The starting design is an 81-residue minibinder that lays two helices against an Arf-GAP domain-containing protein from Mortierellaceae.

Target sequence: MATRSARTADKTTNDKHTRILKTLLQKPENKFCVDCRKKDPRWASFNIGCFMCIRCSGVHRSMGTHISKVKSVDLDSWTAEQVENMIKWGNGKVNKYWEARLPEANIPNEK

Starting design: SMTAEELKIFRLSLHRRFMRPLQAGFDAAEELAEKGKEDKEFQEIAEKMKEILDEILAAFQKVLAELGKREKKLREEEEAQ

Computed backbone of the complex, before any changes:
Amino acid sequence: MATRSARTADKTTNDKHTRILKTLLQKPENKFCVDCRKKDPRWASFNIGCFMCIRCSGVHRSMGTHISKVKSVDLDSWTAEQVENMIKWGNGKVNKYWEARLPEANIPNEK
Amino acid sequence: SMTAEELKIFRLSLHRRFMRPLQAGFDAAEELAEKGKEDKEFQEIAEKMKEILDEILAAFQKVLAELGKREKKLREEEEAQ
């Protein structure tokens, strides 16, 4: 009984999480890969909070999980914490955060 | 010299700066394929463009991996101090 209820809750919870992620992908800021701007990203970095195309997701995987932890919006199961982080961030806020930290964003280069 | 954390941020920045123009190249290849969709030679040229871009991406990933090895080494040295 408890096991059946847990599995049913897990399936219903995952369906809800998938629906939320798909709704997030309809936001203008998330219509394009955070890194390369390819349209309709279907991959994500759940620790960073950004959506990206399959090519950039491959590069993220090669950089190491201390930088980026990658999941497919379509093929993977998502925890509530991971979904909440995607809600909190999104490509707009991630780009603003990195633009404020990158040296070239702040540098006149005193020429 | 650069810390492990600075190298981590730099690797992510480098990836973003590299992938933006690379995607523009892929977009141009797709545009050529669409404009010449009834012309087999334009289709073949577009595919060759994509193959070249994929080879460049693969080479770039190797560079990022080498920087990643250096970053891991730096982080281990910093944690040992």

The binder's first helix supplies most of the contacts, running from the target's His66 and Ile67, past Met63, Trp98 and Asp35, to Cys36 and Arg55. The second helix lies alongside, touching the target's Arg55, Val59 and His66. All structures and outcomes here are computed, not measured. The starting design is the first running best, and each mutation is made in the binder.

## Position 23

The first variant has tyrosine in place of Gln23, which rests against the target's Cys36 and Lys38. With this mutation, the modelled complex seems far more loosely bound. No reliable pose emerges, so the new contacts are unknown. A rigid aromatic ring may fit poorly where a slender amide lay against the target's loop. Gln23 stays.

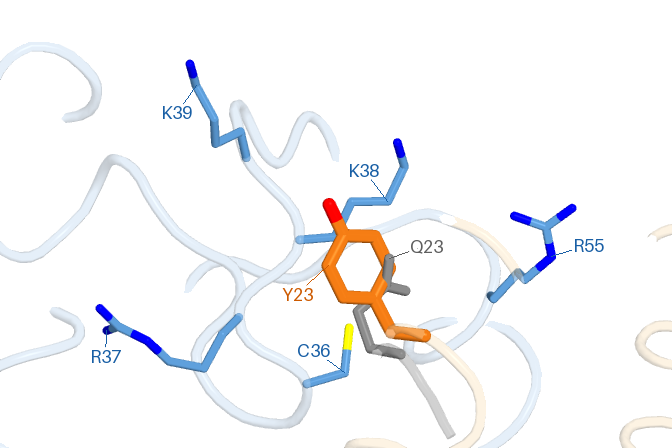
Tyrosine in place of Gln23 near the target's Cys36 and Lys38, with the old side chain gray, the new one orange and target residues blue. The close-ups each come from a single predicted structure, whose polar contacts are dashed; the description keeps to bonds found in a majority of the models.

## Position 16

Lysine goes in place of Arg16, which forms a salt bridge with the target's Asp35, hydrogen-bonds to Asn95 and the Val34 backbone, and lies against Trp98. In simulations, this variant binds about as favorably as the running best. Lysine loses the salt bridge but keeps both hydrogen bonds and the Trp98 contact, suggesting that another long, positive donor can serve here. Arg16 is retained.

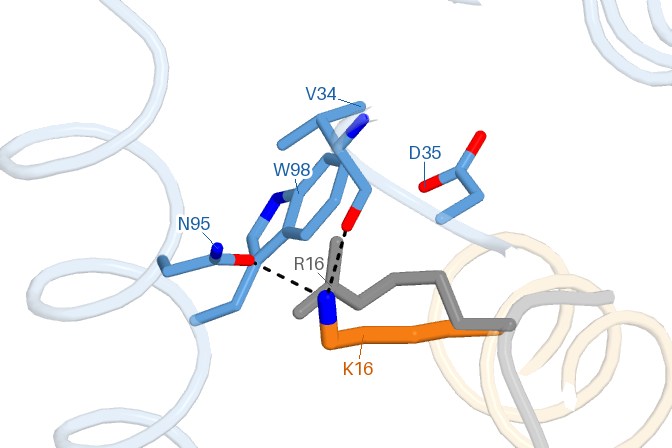
Lysine in place of Arg16, with the target's Val34, Asp35, Asn95 and Trp98.

## Positions 8 and 26

This variant has methionine in place of Lys8, which touches the target's His66 and Ile67, and glutamate in place of Phe26, which leans on the target's Arg55. Put simply, the pair is predicted to make the binder stick less tightly. Met8 touches only Ile67, while Glu26 forms a salt bridge with Arg55. An exposed ion pair may be a poor exchange for an aromatic ring against arginine, though either mutation could be responsible. Both are dropped.

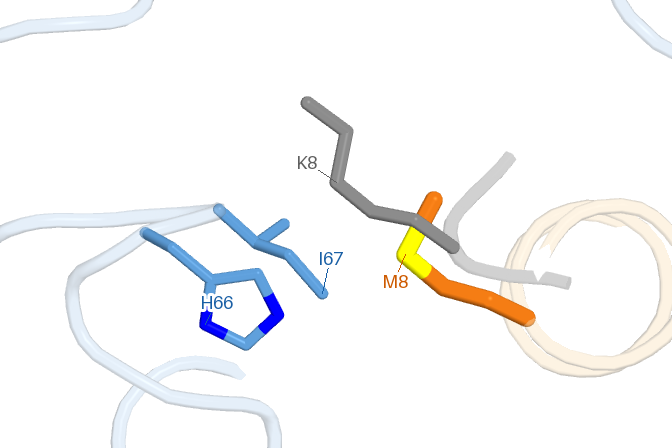
Methionine in place of Lys8, with the target's His66 and Ile67.

## Positions 26 and 57

Tyrosine in place of Phe26 comes with asparagine in place of Leu57. Both original residues press against the target's Arg55. Per the model, the pair probably lowers affinity. Tyr26 keeps that contact, but Asn57 only grazes Arg55, and the binder's His15 loses touch with the target's His60. Thinner nonpolar cover for the arginine is a plausible cause, although the added hydroxyl could also matter. Neither mutation is kept.

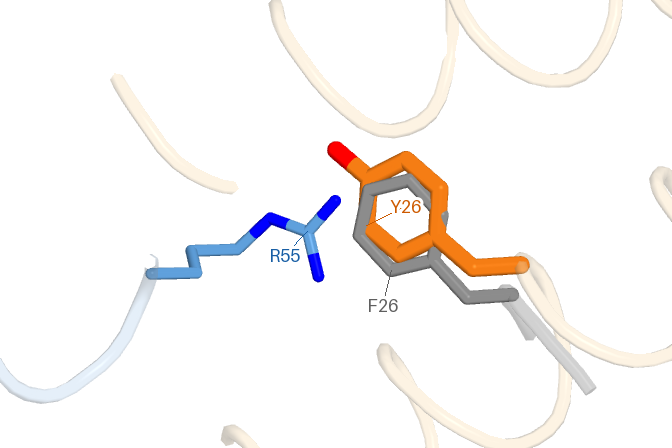
Tyrosine in place of Phe26, with the target's Arg55.

## Positions 19 and 61

Tyrosine goes in place of Met19, which sits against the target's Cys36 and Cys56, and phenylalanine in place of Gln61, which touches the target's Val59. Once both are in the sequence, affinity is expected to be much lower. The variant has no dependable pose. Two stiff rings may crowd sites that flexible chains occupied, but their effects cannot be separated. The running best stands.

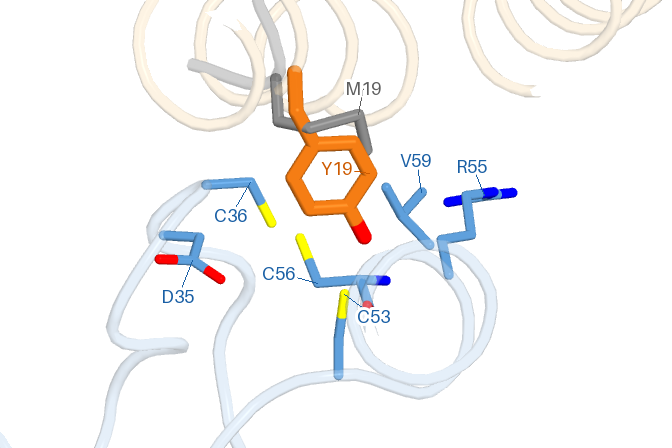
Tyrosine in place of Met19, laid onto the earlier design's pose, with the target's Cys36, Arg55 and Cys56.

## Positions 8 and 19

Here arginine is in place of Lys8, beside the target's His66 and Ile67, and tryptophan in place of Met19, beside its two cysteines. Were the binder to take on both, the predicted result would be a large loss of binding. Again the pose is uncertain. Because arginine preserves the charge, suspicion falls on the bulk at position 19, though neither change is tested alone. Both are discarded.

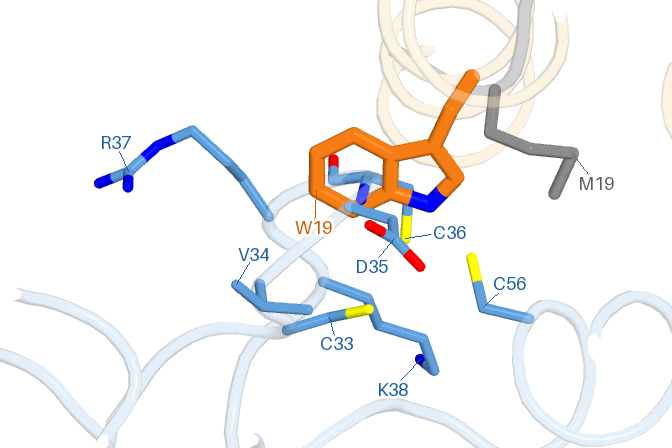
Tryptophan in place of Met19, laid onto the earlier design's pose, with the target's Asp35, Cys36 and Cys56.

## Position 16 again

Leucine goes in place of Arg16, the polar partner of the target's Val34, Asp35 and Asn95. With leucine, the computed complex seems far more loosely bound. Leu16 still meets Asp35 and Trp98 but makes no hydrogen bonds or salt bridge. Since lysine is tolerated, the site probably needs a long, positively charged donor, and nonpolar contact alone leaves its polar groups unsatisfied. Arg16 remains.

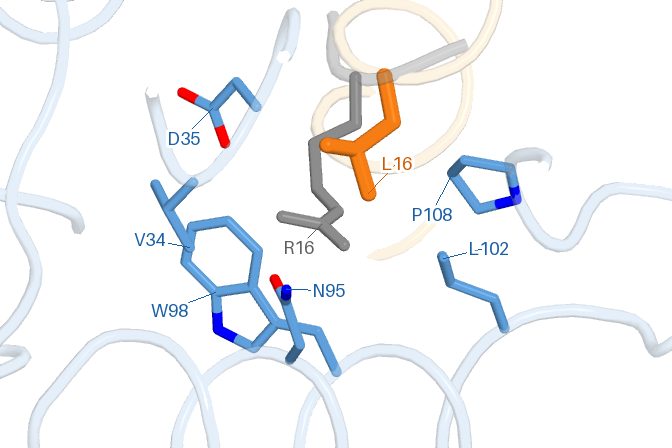
Leucine in place of Arg16, with the target's Val34, Asp35, Asn95 and Trp98.

## Position 75

Asparagine goes in place of Arg75, which only brushes the target's His66. In simulations, the variant binds about as favorably as the running best. Asn75 has no lasting contact with the target, so this peripheral position probably contributes little. The mutation is not adopted.

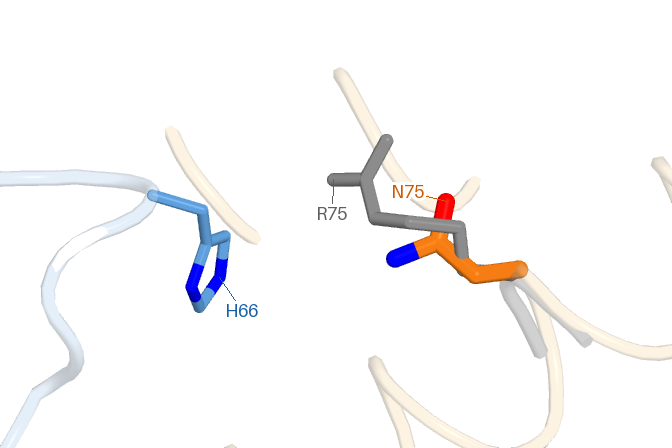
Asparagine in place of Arg75, with the target's His66.

## Position 11

This variant has isoleucine in place of Arg11, which lies against the target's Met63 and hydrogen-bonds to its backbone. Put simply, isoleucine is predicted to make the binder stick more tightly. Ile11 gives up the hydrogen bond but touches both Met63 and Ile67, a nonpolar patch that likely suits a branched hydrocarbon better than a charge. Elsewhere, the binder's Ile9 reaches the target's Arg101, while its Gln61 and Gly68 gain hydrogen bonds to the target's Ser62 and His66, respectively. This becomes the running best.

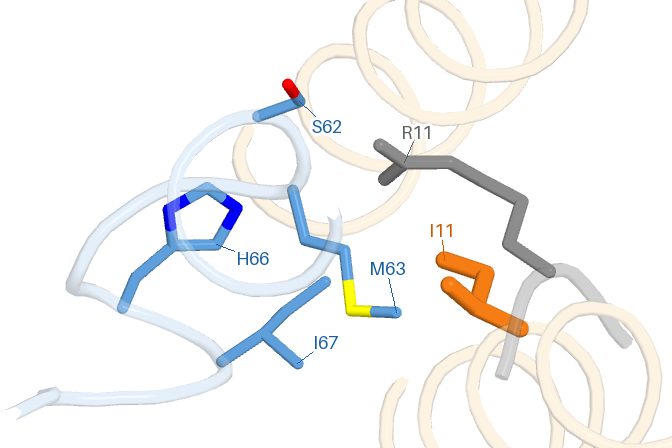
Isoleucine in place of Arg11, with the target's Met63 and Ile67.

## Positions 20 and 60

Phenylalanine goes in place of Arg20, which touches the target's Cys36 and hydrogen-bonds to the Asp35 backbone, and methionine in place of Phe60, which touches the target's Val59. Per the model, the pair probably leaves affinity about the same. Phe20 lies against Cys36 and Arg37, Met60 makes no steady contact, and the binder's Arg16 loses its bond to the target's Val34. The new packing may offset these losses. Neither mutation is carried forward.

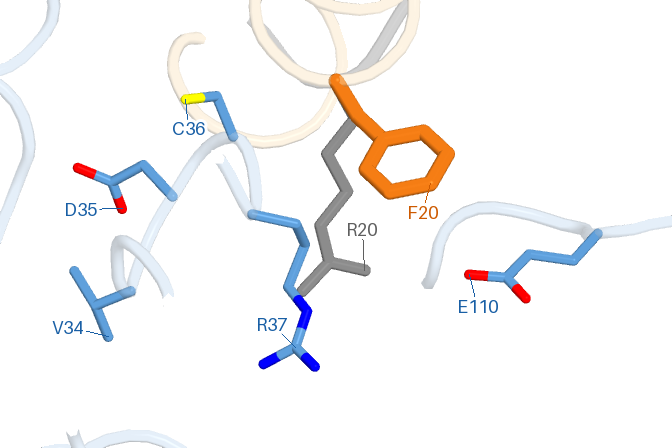
Phenylalanine in place of Arg20, with the target's Asp35, Cys36 and Arg37.

## Positions 5 and 57

Glutamine in place of Glu5, which skims the target's Tyr97, accompanies arginine in place of Leu57, which contacts the target's Arg55. Once both are present, expected affinity is essentially unchanged. Gln5 remains marginal. Arg57 brings a like charge near Arg55 but packs against it and the target's Val59, so its long chain may supply cover that asparagine could not. The running best is unaltered.

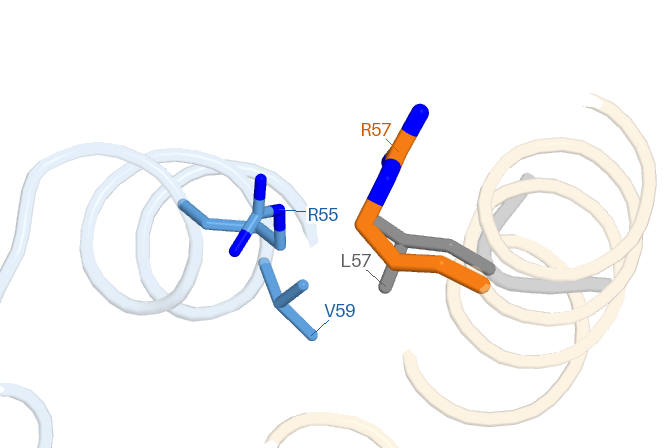
Arginine in place of Leu57, with the target's Arg55 and Val59.

## Position 61

Methionine goes in place of Gln61, which now touches the target's Val59 and hydrogen-bonds to Ser62 and the Gly58 backbone. Were the binder to take it on, the model foresees no real change in binding. Met61 lies against Val59 and Ser62 without either bond, suggesting that packing by a similarly sized chain is enough. Gln61 is kept.

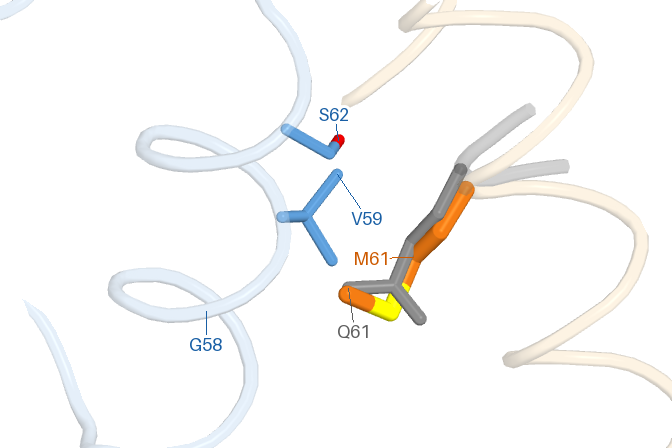
Methionine in place of Gln61, with the target's Gly58, Val59 and Ser62.

## Positions 60 and 64

Glutamine goes in place of Phe60, which touches the target's Val59, and methionine in place of Leu64, which touches Val59 and Met63. With both, the modelled complex seems more tightly bound. Gln60 has no stable target contact, and Met64 keeps leucine's partners. The binder's Ala65 now meets the target's Ser62, while Gln61 loses its bond to that serine. The second helix may settle more comfortably, but the contacts do not clearly explain the gain or assign it to either mutation. Both enter the running best.

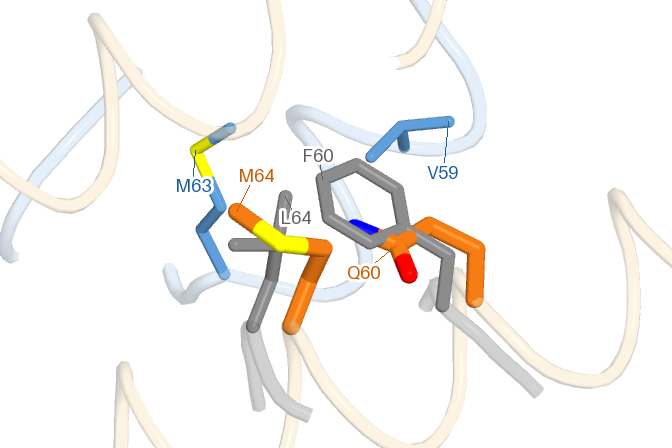
Methionine in place of Leu64 and glutamine in place of Phe60, with the target's Val59 and Met63.

## Positions 5 and 17

Lysine goes in place of Glu5 and glutamine in place of Arg17. The originals only graze the target's Tyr97 and Ile107, respectively. In simulations, this variant binds about as favorably as the running best. Neither new residue holds a contact, as might be expected at the rim of an interface. Both are set aside.

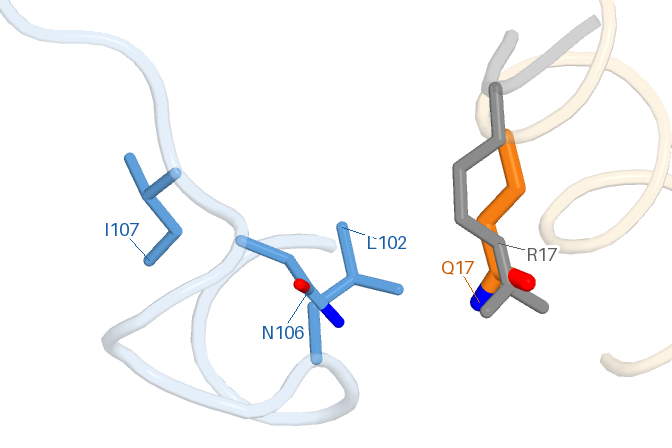
Glutamine in place of Arg17, with the target's Leu102, Asn106 and Ile107.

## Positions 15 and 72

Valine goes in place of His15, which hydrogen-bonds to the target's Asp35 and touches Cys56, Val59, His60 and Met63. Leucine goes in place of Lys72, which rests on the target's His66. Put simply, the binder is predicted to stick much as before. Val15 keeps contact with Asp35, Val59 and Met63, and Leu72 with His66, but the histidine's hydrogen bond and the salt bridge from the binder's Arg16 disappear. Nonpolar packing may compensate, though the contacts leave this tolerance largely unexplained. Neither mutation is retained.

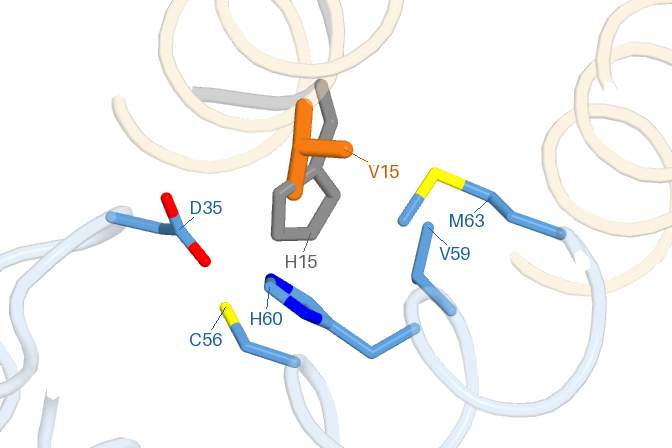
Valine in place of His15, with the target's Asp35, Cys56, Val59, His60 and Met63.

## Positions 8 and 68

Leucine goes in place of Lys8, now touching the target's Ile67, and asparagine in place of Gly68, whose backbone hydrogen-bonds to the target's His66. Per the model, the pair probably lowers affinity sharply. Leu8 still meets Ile67. Asn68 instead bonds to the target's Ser62 backbone and touches Met63, while the binder's Gln61, Ala65 and Lys72 each lose a contact. A side chain at 68 may displace the second helix, although losing Lys8 could also contribute. Both are dropped.

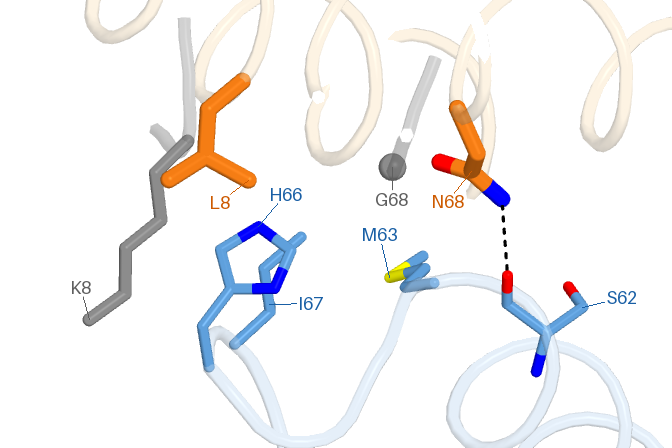
Asparagine in place of Gly68 and leucine in place of Lys8, with the target's Ser62, Met63, His66 and Ile67.

## Positions 12 and 19

Proline goes in place of Leu12, which nestles among the target's Ile48, Met63, Ile67 and Trp98, and glutamine in place of Met19, now against the target's Arg55 and Cys56. Once both are in the sequence, predicted affinity is much lower. Pro12 touches only Trp98, and Gln19 lies by Cys36 and Cys56. Proline probably underfills the hydrophobic site and strains the helix, while the polar amide may add to the cost. Neither is kept.

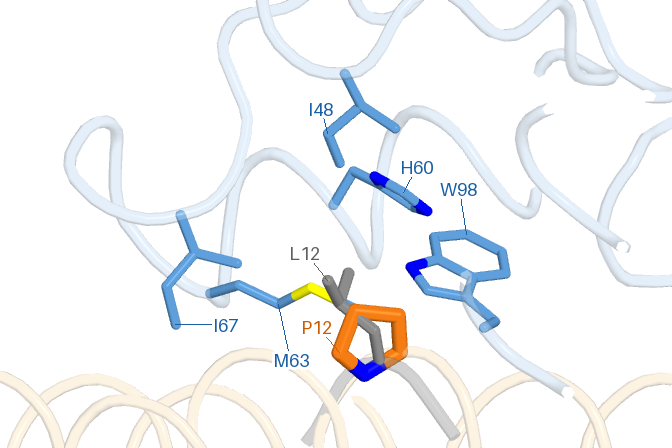
Proline in place of Leu12, with the target's Ile48, Met63, Ile67 and Trp98.

## What the target wants

The best design overall has isoleucine in place of Arg11, glutamine in place of Phe60 and methionine in place of Leu64. Its interface is modelled with confidence, and it is predicted to bind far better than the start.

Final design: SMTAEELKIFILSLHRRFMRPLQAGFDAAEELAEKGKEDKEFQEIAEKMKEILDEILAAQQKVMAELGKREKKLREEEEAQ

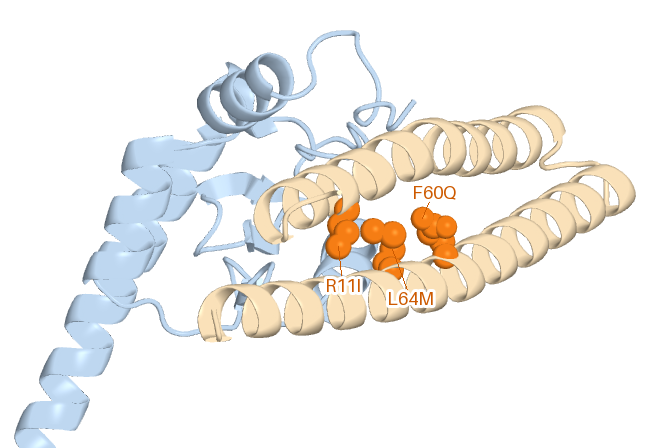
The whole final complex, with the target pale blue, the binder pale orange and the side chains that differ from the start as orange spheres.

The predictions favor nonpolar side chains at binder positions 11, 12 and 64, covering the target's Met63 and its neighbors Val59 and Ile67. At 16 they favor arginine or lysine, able to donate hydrogen bonds near the target's Asp35 and Asn95. They also favor keeping Met19 beside the target's Cys56, Gln23 by its Cys36, and Phe26 and Leu57 around its Arg55. Binder positions 5, 15, 17, 20, 61, 72 and 75 tolerate at least one alternative, and position 60 needs no direct contact.

The clearest predicted liabilities are leucine at 16 and tyrosine at 23. Paired mutations also argue, less conclusively, against aromatic or polar replacements for Met19, proline at 12, a side chain at 68, and replacing Lys8.